The target is the ubiquinone anaerobic biosynthesis accessory factor UbiT, from an unclassified Pseudoalteromonas.

Target sequence: MKNYLESSIKNGLAILPIMGSKLLAAMPNVVQKAPLQQVLNYVFREELGTGELEFLAGRILKLEVTDLHHCWYIGLIQGSLKIIEGPHFDVEFKGQLNDFIRLSAGRADPDQLFFNRRLAIAGDTELGLEIKSCLENLDPQNLPKPLHWLSQSHCNLLEKYGFDL

Starting minibinder: SRRRRRRHRRRIRQLAEILLGSNDPIFRYFGSEIAIALALDEYDDLDVDEFIRFAIEITDDPEAKAALEALLAQ

All structures and binding effects here are computed rather than measured, so they may be mistaken.

## Step 1: positions 33, 34 and 43

The binder with glycine in place of Glu33, valine in place of Ile34 and asparagine in place of Tyr43 is predicted to match the incumbent, the best design so far, which remains the starting sequence. In the binder's second helix, Glu33 lies against the target's Leu150 and hydrogen-bonds to its His154. Glycine gives up that bond, valine only grazes the target's Trp149, and loop position 43 makes no lasting contact either way. Glu33's hydrogen bond therefore looks dispensable.

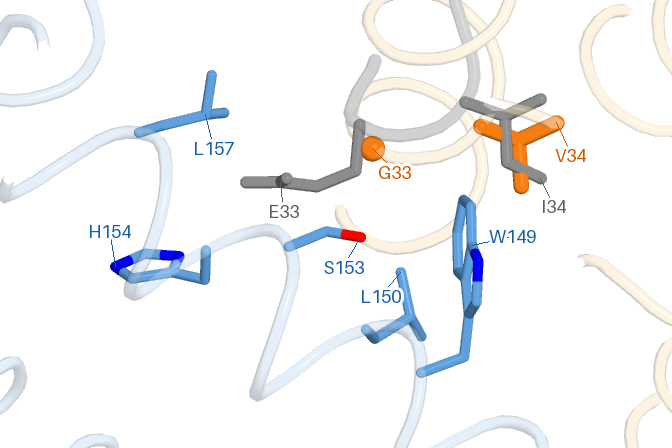
Glycine for Glu33 and valine for Ile34 near target Trp149, Leu150 and His154, with old side chains gray, new ones orange and target residues blue. In every panel, a dashed line is a polar contact in that particular model; the discussion ignores those that don't recur across predictions.

## Step 2: positions 36, 37 and 42

With valine in place of Ile36, lysine in place of Ala37 and aspartate in place of Glu42, predicted binding declines. Valine still meets the target's Ile9 and Leu157, and lysine adds target Ser153 to alanine's contact with Trp149. The visible loss is in the binder's loop, where Glu42 forms a salt bridge with target Lys160. Aspartate has the same charge but is one carbon shorter, and probably cannot reach.

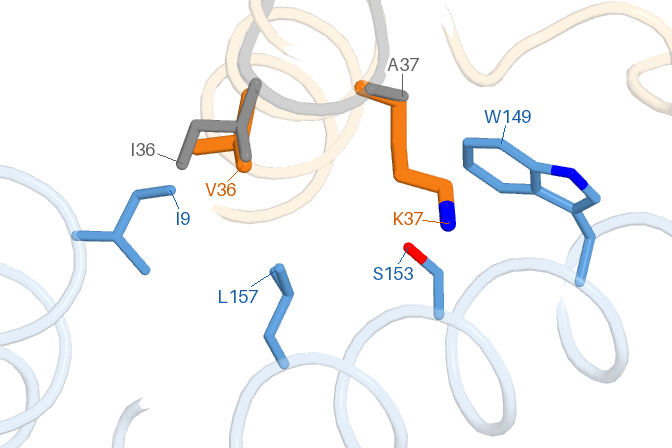
Valine for Ile36 and lysine for Ala37, with target Ile9, Trp149, Ser153 and Leu157.

## Step 3: positions 33, 36 and 40

The variant with lysine in place of Glu33, valine in place of Ile36 and arginine in place of Leu40 is dropped, with weaker predicted binding. Lysine preserves glutamate's contacts, but valine now misses the target's Leu157. Arginine gains a salt bridge to target Glu6 and a hydrogen bond to Tyr161, while bringing its positive charge close to Lys160. That repulsion may outweigh the new bonds.

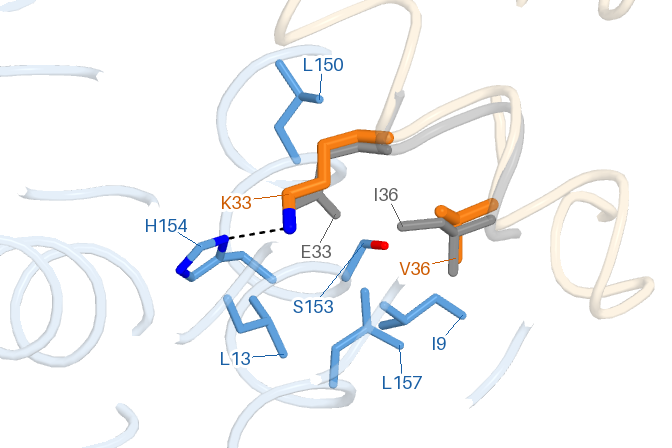
Lysine for Glu33 and valine for Ile36, with target Ile9, Leu150, His154 and Leu157.

## Step 4: positions 40, 42 and 51

The binder with methionine in place of Leu40, arginine in place of Glu42 and tyrosine in place of Phe51 is expected to fall far short of the incumbent. It cannot be placed reliably on the target, so its contacts are unknown. Arginine reverses the charge that pairs with target Lys160, and tyrosine adds a hydroxyl to a third-helix ring resting on the target's nonpolar Pro146 and Leu150. Either could be costly.

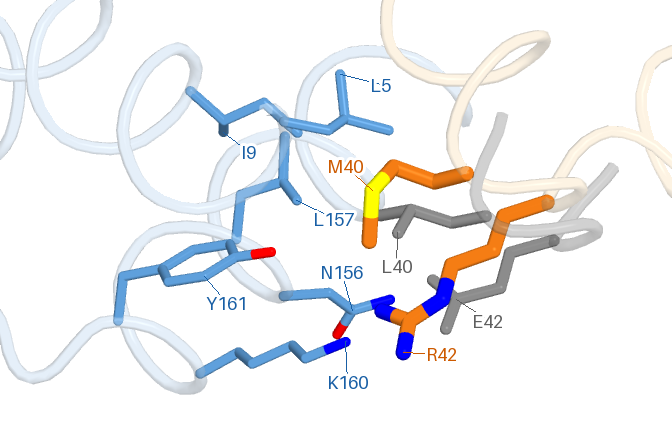
Methionine for Leu40 and arginine for Glu42, with target Leu5, Ile9, Lys160 and Tyr161.

## Step 5: positions 43, 46 and 51

When the incumbent takes glycine in place of Tyr43, phenylalanine in place of Leu46 and glycine in place of Phe51, modelled binding weakens. The new loop phenylalanine touches the target's Pro146 as well as Trp149, but Gly51 loses Leu150 and only skims Pro146. The binder's Glu42 salt bridge and Glu50 contacts also vanish. A ring added nearby apparently cannot make up for these losses.

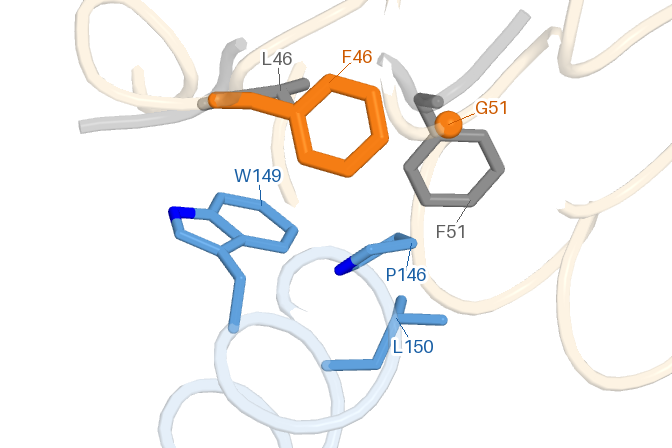
Phenylalanine for Leu46 and glycine for Phe51, with target Pro146, Trp149 and Leu150.

## Step 6: positions 33, 37 and 54

The variant with arginine in place of Glu33, histidine in place of Ala37 and methionine in place of Phe54 is set aside as a weaker predicted binder. Arginine extends to the target's Leu157, and histidine hydrogen-bonds to its Ser153. Methionine, in the third helix, keeps target Pro146 and Leu147 and trades Pro144 for Tyr42, while binder Pro25 leaves target Leu23. With gains alongside losses, the contacts offer no clear explanation.

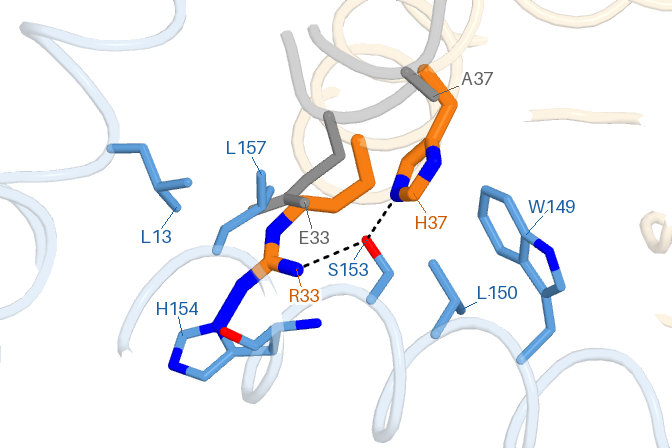
Arginine for Glu33 and histidine for Ala37, with target Trp149, Ser153, His154 and Leu157.

## Step 7: positions 25, 42 and 50

The binder with aspartate in place of Pro25, threonine in place of Glu42 and tyrosine in place of Glu50 is predicted to trail the incumbent badly. Aspartate still touches the target's Leu23, and tyrosine its Lys145 and Pro146. Threonine, however, cannot form the salt bridge to target Lys160. That loss and a new charge against a leucine are plausible causes, even though binder Asp47 gains a salt bridge to target Lys145.

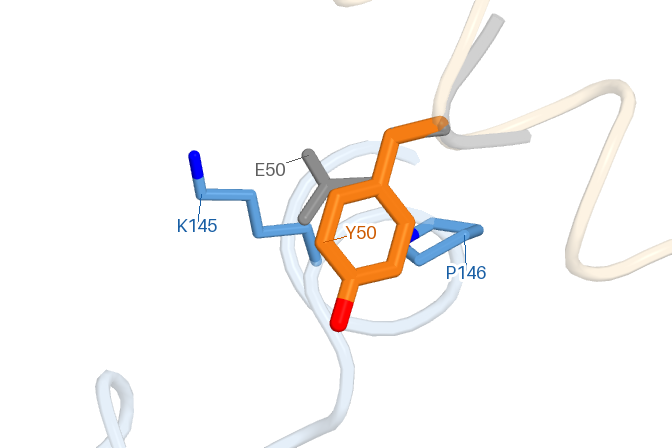
Tyrosine for Glu50, with target Lys145 and Pro146.

## Step 8: positions 30, 33 and 60

With methionine in place of Phe30, isoleucine in place of Glu33 and threonine in place of Asp60, predicted binding improves, and all three swaps enter the new incumbent. Isoleucine gives up the hydrogen bond to the target's His154 and settles against its Trp149 and Leo150-side surface, touching both Trp149 and Leu150. Methionine keeps target Leu150 but loses Leu147, position 60 stays out of contact, and binder Glu50 and Phe54 shed some contacts. Replacing a charge with hydrocarbon over a greasy patch may explain the gain, though no swap is tested alone.

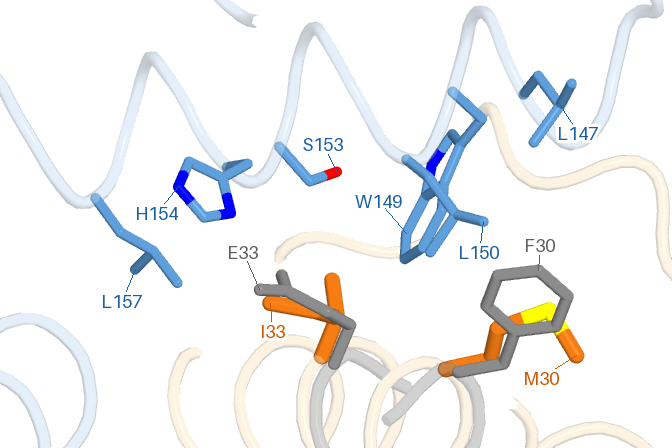
Isoleucine for Glu33 and methionine for Phe30, with target Leu147, Trp149, Leu150 and His154.

## Step 9: positions 30, 39 and 45

The variant with arginine in place of Met30, isoleucine in place of Ala39 and asparagine in place of Asp45 is discarded, since its computed binding is poorer. Isoleucine makes firmer contact with the target's Leu5, and asparagine preserves the loop's hydrogen bond to target Trp149. Arginine meets target Leu150 just as methionine does. The contacts leave the decline unexplained, although a charge beside that leucine may be hard to accommodate.

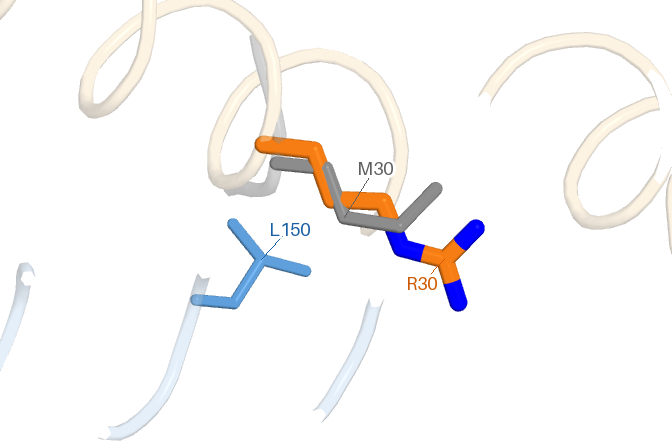
Arginine for Met30, with target Leu150.

## Step 10: positions 29, 47 and 51

The binder with serine in place of Tyr29, tryptophan in place of Asp47 and leucine in place of Phe51 is predicted to do far worse than the incumbent. No trustworthy arrangement of the complex emerges. In the incumbent, Tyr29 rests on the target's Leu16 and His154 and hydrogen-bonds to the latter, Asp47 pairs with target Lys145, and Phe51 covers target Pro146 and Leu150. Removing both rings and the charge together leaves the blame unassigned.

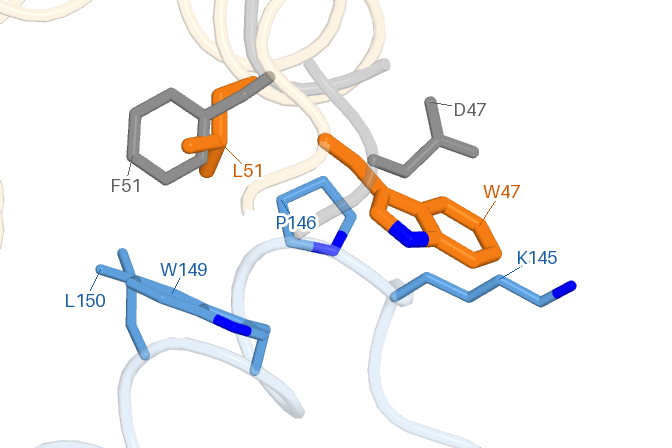
Leucine for Phe51 and tryptophan for Asp47, with target Lys145, Pro146, Trp149 and Leu150.

## Step 11: positions 30, 34 and 54

When tyrosine is introduced in place of Met30, serine in place of Ile34 and glycine in place of Phe54, predicted binding falls steeply. Again the binder's position is uncertain. The original side chains cover the target's Leu150, Trp149, Pro146 and Leu147. Serine and glycine presumably strip away much of that nonpolar cover, and glycine may also loosen the third helix.

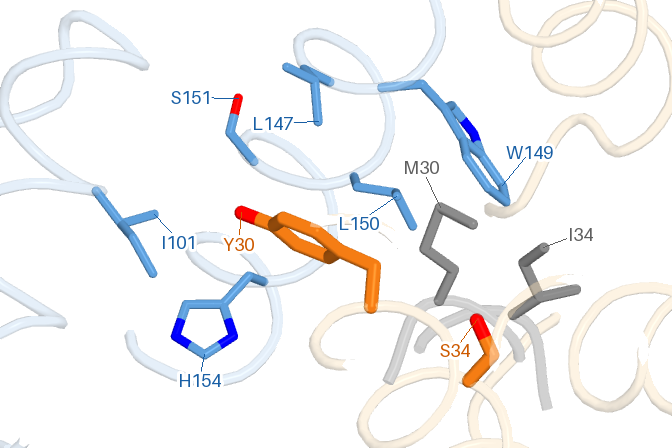
Tyrosine for Met30 and serine for Ile34, with target Leu147, Trp149 and Leu150.

## Step 12: positions 28, 34 and 40

The variant with lysine in place of Arg28, valine in place of Ile34 and glutamate in place of Leu40 is a keeper, with stronger predicted binding, and becomes the incumbent. Leu40 has by now only glancing contact with the target's Leu5, Leu157 and Tyr161. Glutamate forms a salt bridge with target Lys160, and both touches and hydrogen-bonds to Tyr161. Valine keeps target Trp149, which binder Phe51 now also reaches, and position 28 makes no lasting contact. Glutamate is the likeliest contributor, supplying the opposite charge to the arginine of step 3.

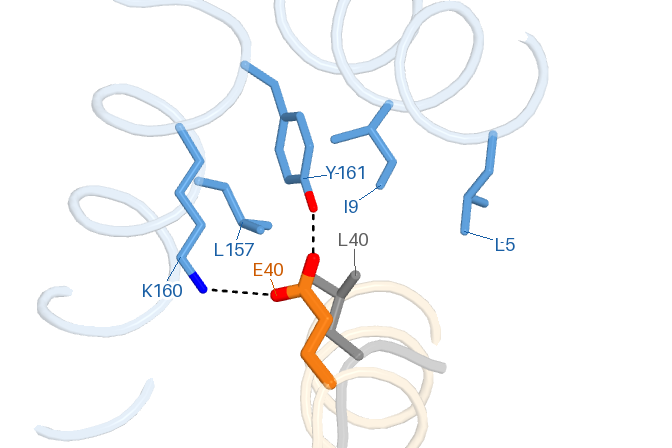
Glutamate for Leu40, with target Leu5, Leu157, Lys160 and Tyr161.

## Step 13: positions 33, 42 and 51

The binder with arginine in place of Ile33, isoleucine in place of Glu42 and leucine in place of Phe51 is expected to lag far behind the incumbent. Arginine leaves the target's Trp149 for its Leu157, isoleucine forfeits the salt bridge to Lys160, and leucine holds only Pro146. Binder Val34 also loses target Trp149, and Asp47 its salt bridge. Packing and charge pairing erode together, which may account for the size of the drop.

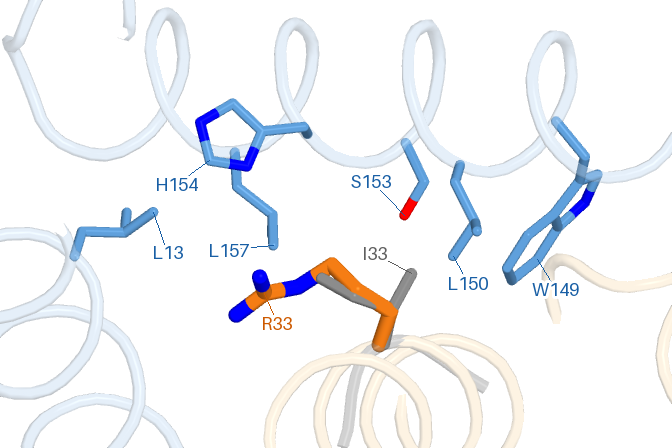
Arginine for Ile33, with target Trp149, Leu150 and Leu157.

## Step 14: positions 33, 34 and 40

With histidine in place of Ile33, isoleucine in place of Val34 and glutamine in place of Glu40, predicted binding holds steady, and the incumbent stays. Histidine keeps the target's Trp149 and Leu150, reaches His154 and hydrogen-bonds to Ser153. Isoleucine meets target Trp149 as valine does. Glutamine retains the hydrogen bond to target Tyr161 but has no charge to pair with Lys160. Either that salt bridge matters little here or histidine's gains offset it.

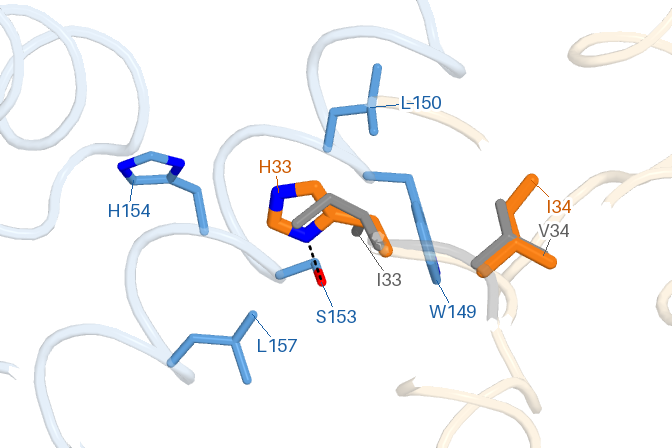
Histidine for Ile33 and isoleucine for Val34, with target Trp149, Leu150, Ser153 and His154.

## Step 15: positions 26, 36 and 51

The variant with threonine in place of Ile26, glutamine in place of Ile36 and tryptophan in place of Phe51 is dropped, with much weaker modelled binding. Threonine loses the target's Leu23 and glutamine its Ile9, while tryptophan keeps phenylalanine's partners. The binder shifts on the target, breaking Glu40's hold on target Tyr161 and Glu42's on Lys160. Polar replacements for the isoleucines, or the bulkier ring, could be what unseats it.

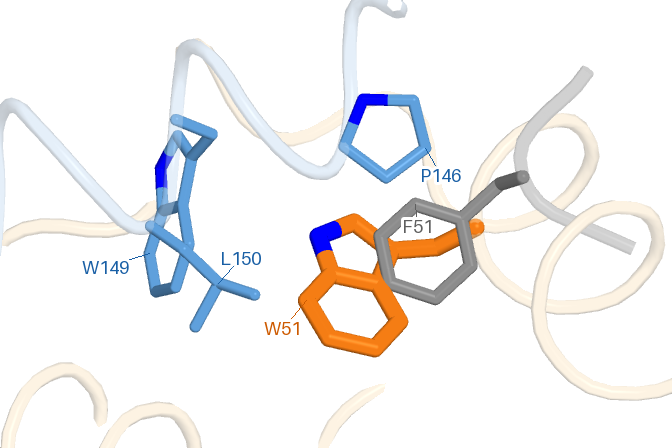
Tryptophan for Phe51, with target Pro146, Trp149 and Leu150.

## Step 16: positions 45, 51 and 54

The binder with alanine in place of Asp45, alanine in place of Phe51 and tyrosine in place of Phe54 is predicted to underperform the incumbent. Tyrosine preserves contact with the target's Pro146 and Leu147. Ala45 cannot hydrogen-bond to target Trp149, Ala51 is too short to reach Trp149 or Leu150, and binder Glu42 loses its salt bridge. The alanines are thus the more likely culprits.

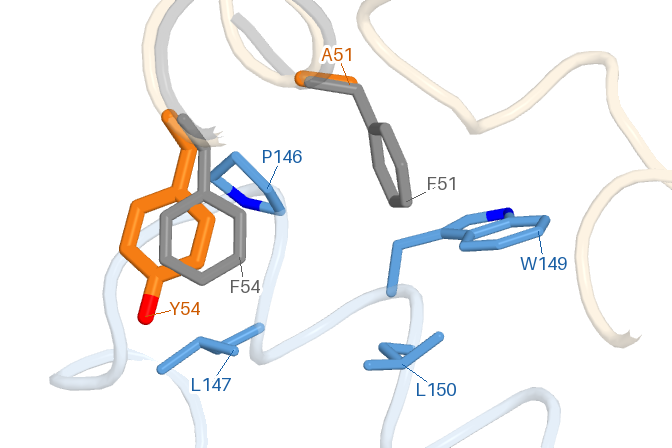
Tyrosine for Phe54 and alanine for Phe51, with target Pro146, Leu147, Trp149 and Leu150.

## Step 17: positions 25, 34 and 45

When the incumbent receives asparagine in place of Pro25, threonine in place of Val34 and tyrosine in place of Asp45, computed binding declines sharply. Asparagine picks up the target's Met19, but threonine and tyrosine merely brush Trp149, and binder Glu42 parts from target Lys160. Threonine resembles valine with a hydroxyl replacing a methyl, and tyrosine fails to reproduce aspartate's hydrogen bond. A weakened grip on the target's tryptophan is a reasonable explanation.

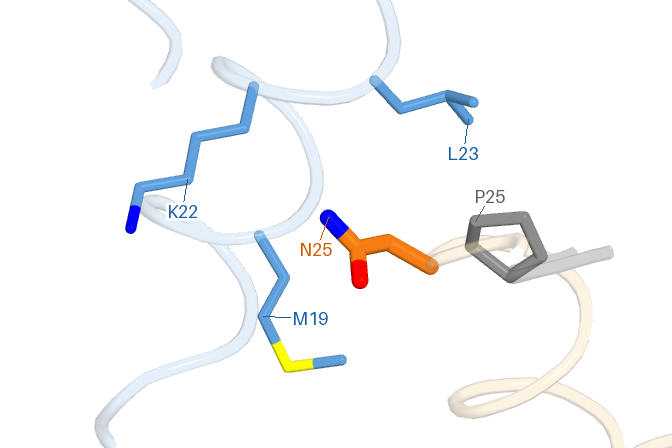
Asparagine for Pro25, with target Met19, Lys22 and Leu23.

## Step 18: positions 21, 33 and 40

The variant with alanine in place of Gly21, phenylalanine in place of Ile33 and leucine in place of Glu40 is set aside, with lower predicted affinity. Position 21, in the first helix, makes no lasting contact. Phenylalanine spreads over the target's Leu150, Ser153, His154 and Leu157 but leaves Trp149, and binder Ile26 loses target Leu23. Leucine gives up the bonds to target Lys160 and Tyr161, and the decline fits a preference for a polar tip at position 40.

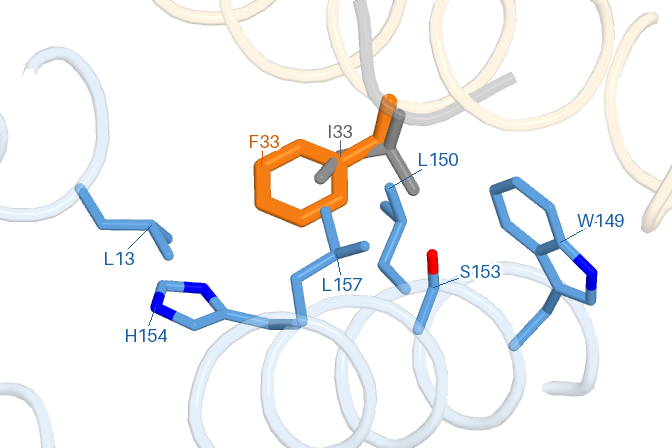
Phenylalanine for Ile33, with target Trp149, Leu150, Ser153, His154 and Leu157.

## Step 19: positions 36, 50 and 51

The binder with methionine in place of Ile36, isoleucine in place of Glu50 and tyrosine in place of Phe51 is predicted to fall well below the incumbent, by a large margin. Methionine adds the target's Tyr161, and isoleucine sits more firmly on its Lys145 and Pro146. Yet Tyr51 and binder Met30 both lose target Leu150, and the salt bridges from binder Glu42 and Asp47 break. The tyrosine hydroxyl may suit this nonpolar patch poorly, as suspected in step 4.

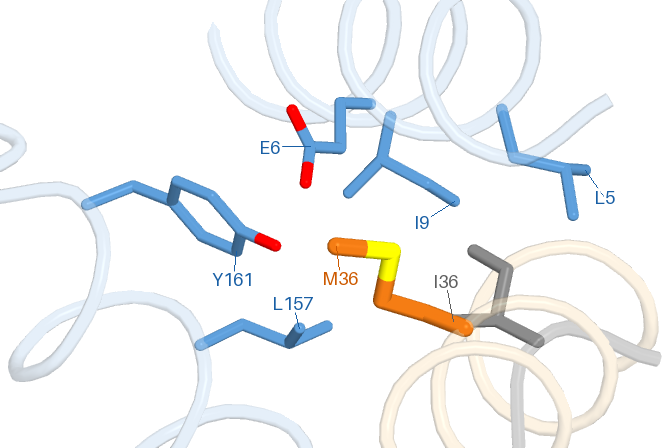
Methionine for Ile36, with target Ile9, Leu157 and Tyr161.

## The design and its target

The best design is the incumbent from step 12, predicted to bind far better than the start, with a confidently modelled interface. It carries Met30, Ile33 and Thr60 from step 8, and Lys28, Val34 and Glu40 from step 12.

Final sequence: SRRRRRRHRRRIRQLAEILLGSNDPIFKYMGSIVAIALAEDEYDDLDVDEFIRFAIEITTDPEAKAALEALLAQ

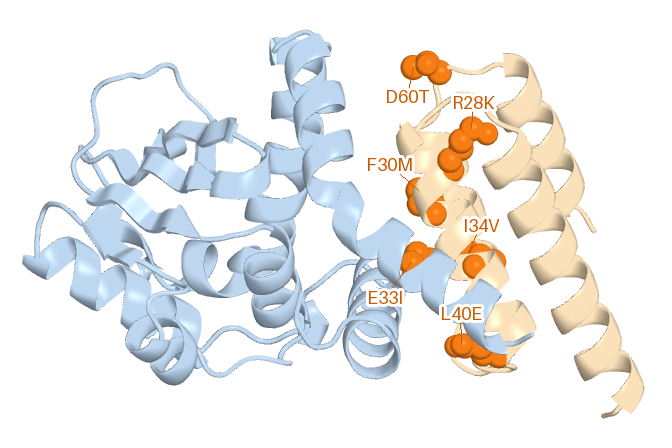
The whole final complex, with the target pale blue, the binder pale orange and side chains that differ from the start as orange spheres.

The predictions favor nonpolar cover for the target's Pro146, Leu147, Trp149 and Leu150, supplied by binder Met30, Ile33, Val34, Ala37, Leu46, Phe51 and Phe54. Position 34 accepts valine or isoleucine, and position 33 appears to tolerate histidine. Every variant replacing Phe51, with anything smaller or larger, fares worse. Farther out, binder Ile26, Tyr29 and Ile36 meet target Leu23, Leu16 and His154, and Ile9 and Leu157, respectively.

Around this patch, the predictions favor acidic binder side chains: Glu42 toward target Lys160, Glu40 toward Lys160 and Tyr161, Asp45 toward Trp149 and Asp47 toward Lys145. Glutamine may serve at 40, whereas every replacement of Glu42 accompanies a decline.

They disfavor positive charge at binder positions 30, 33, 40 and 42, small polar residues at 34, and extra contacts gained at the expense of those with target Trp149, Leu150 or Lys160. Because the swaps always come in groups, each of these preferences remains an inference.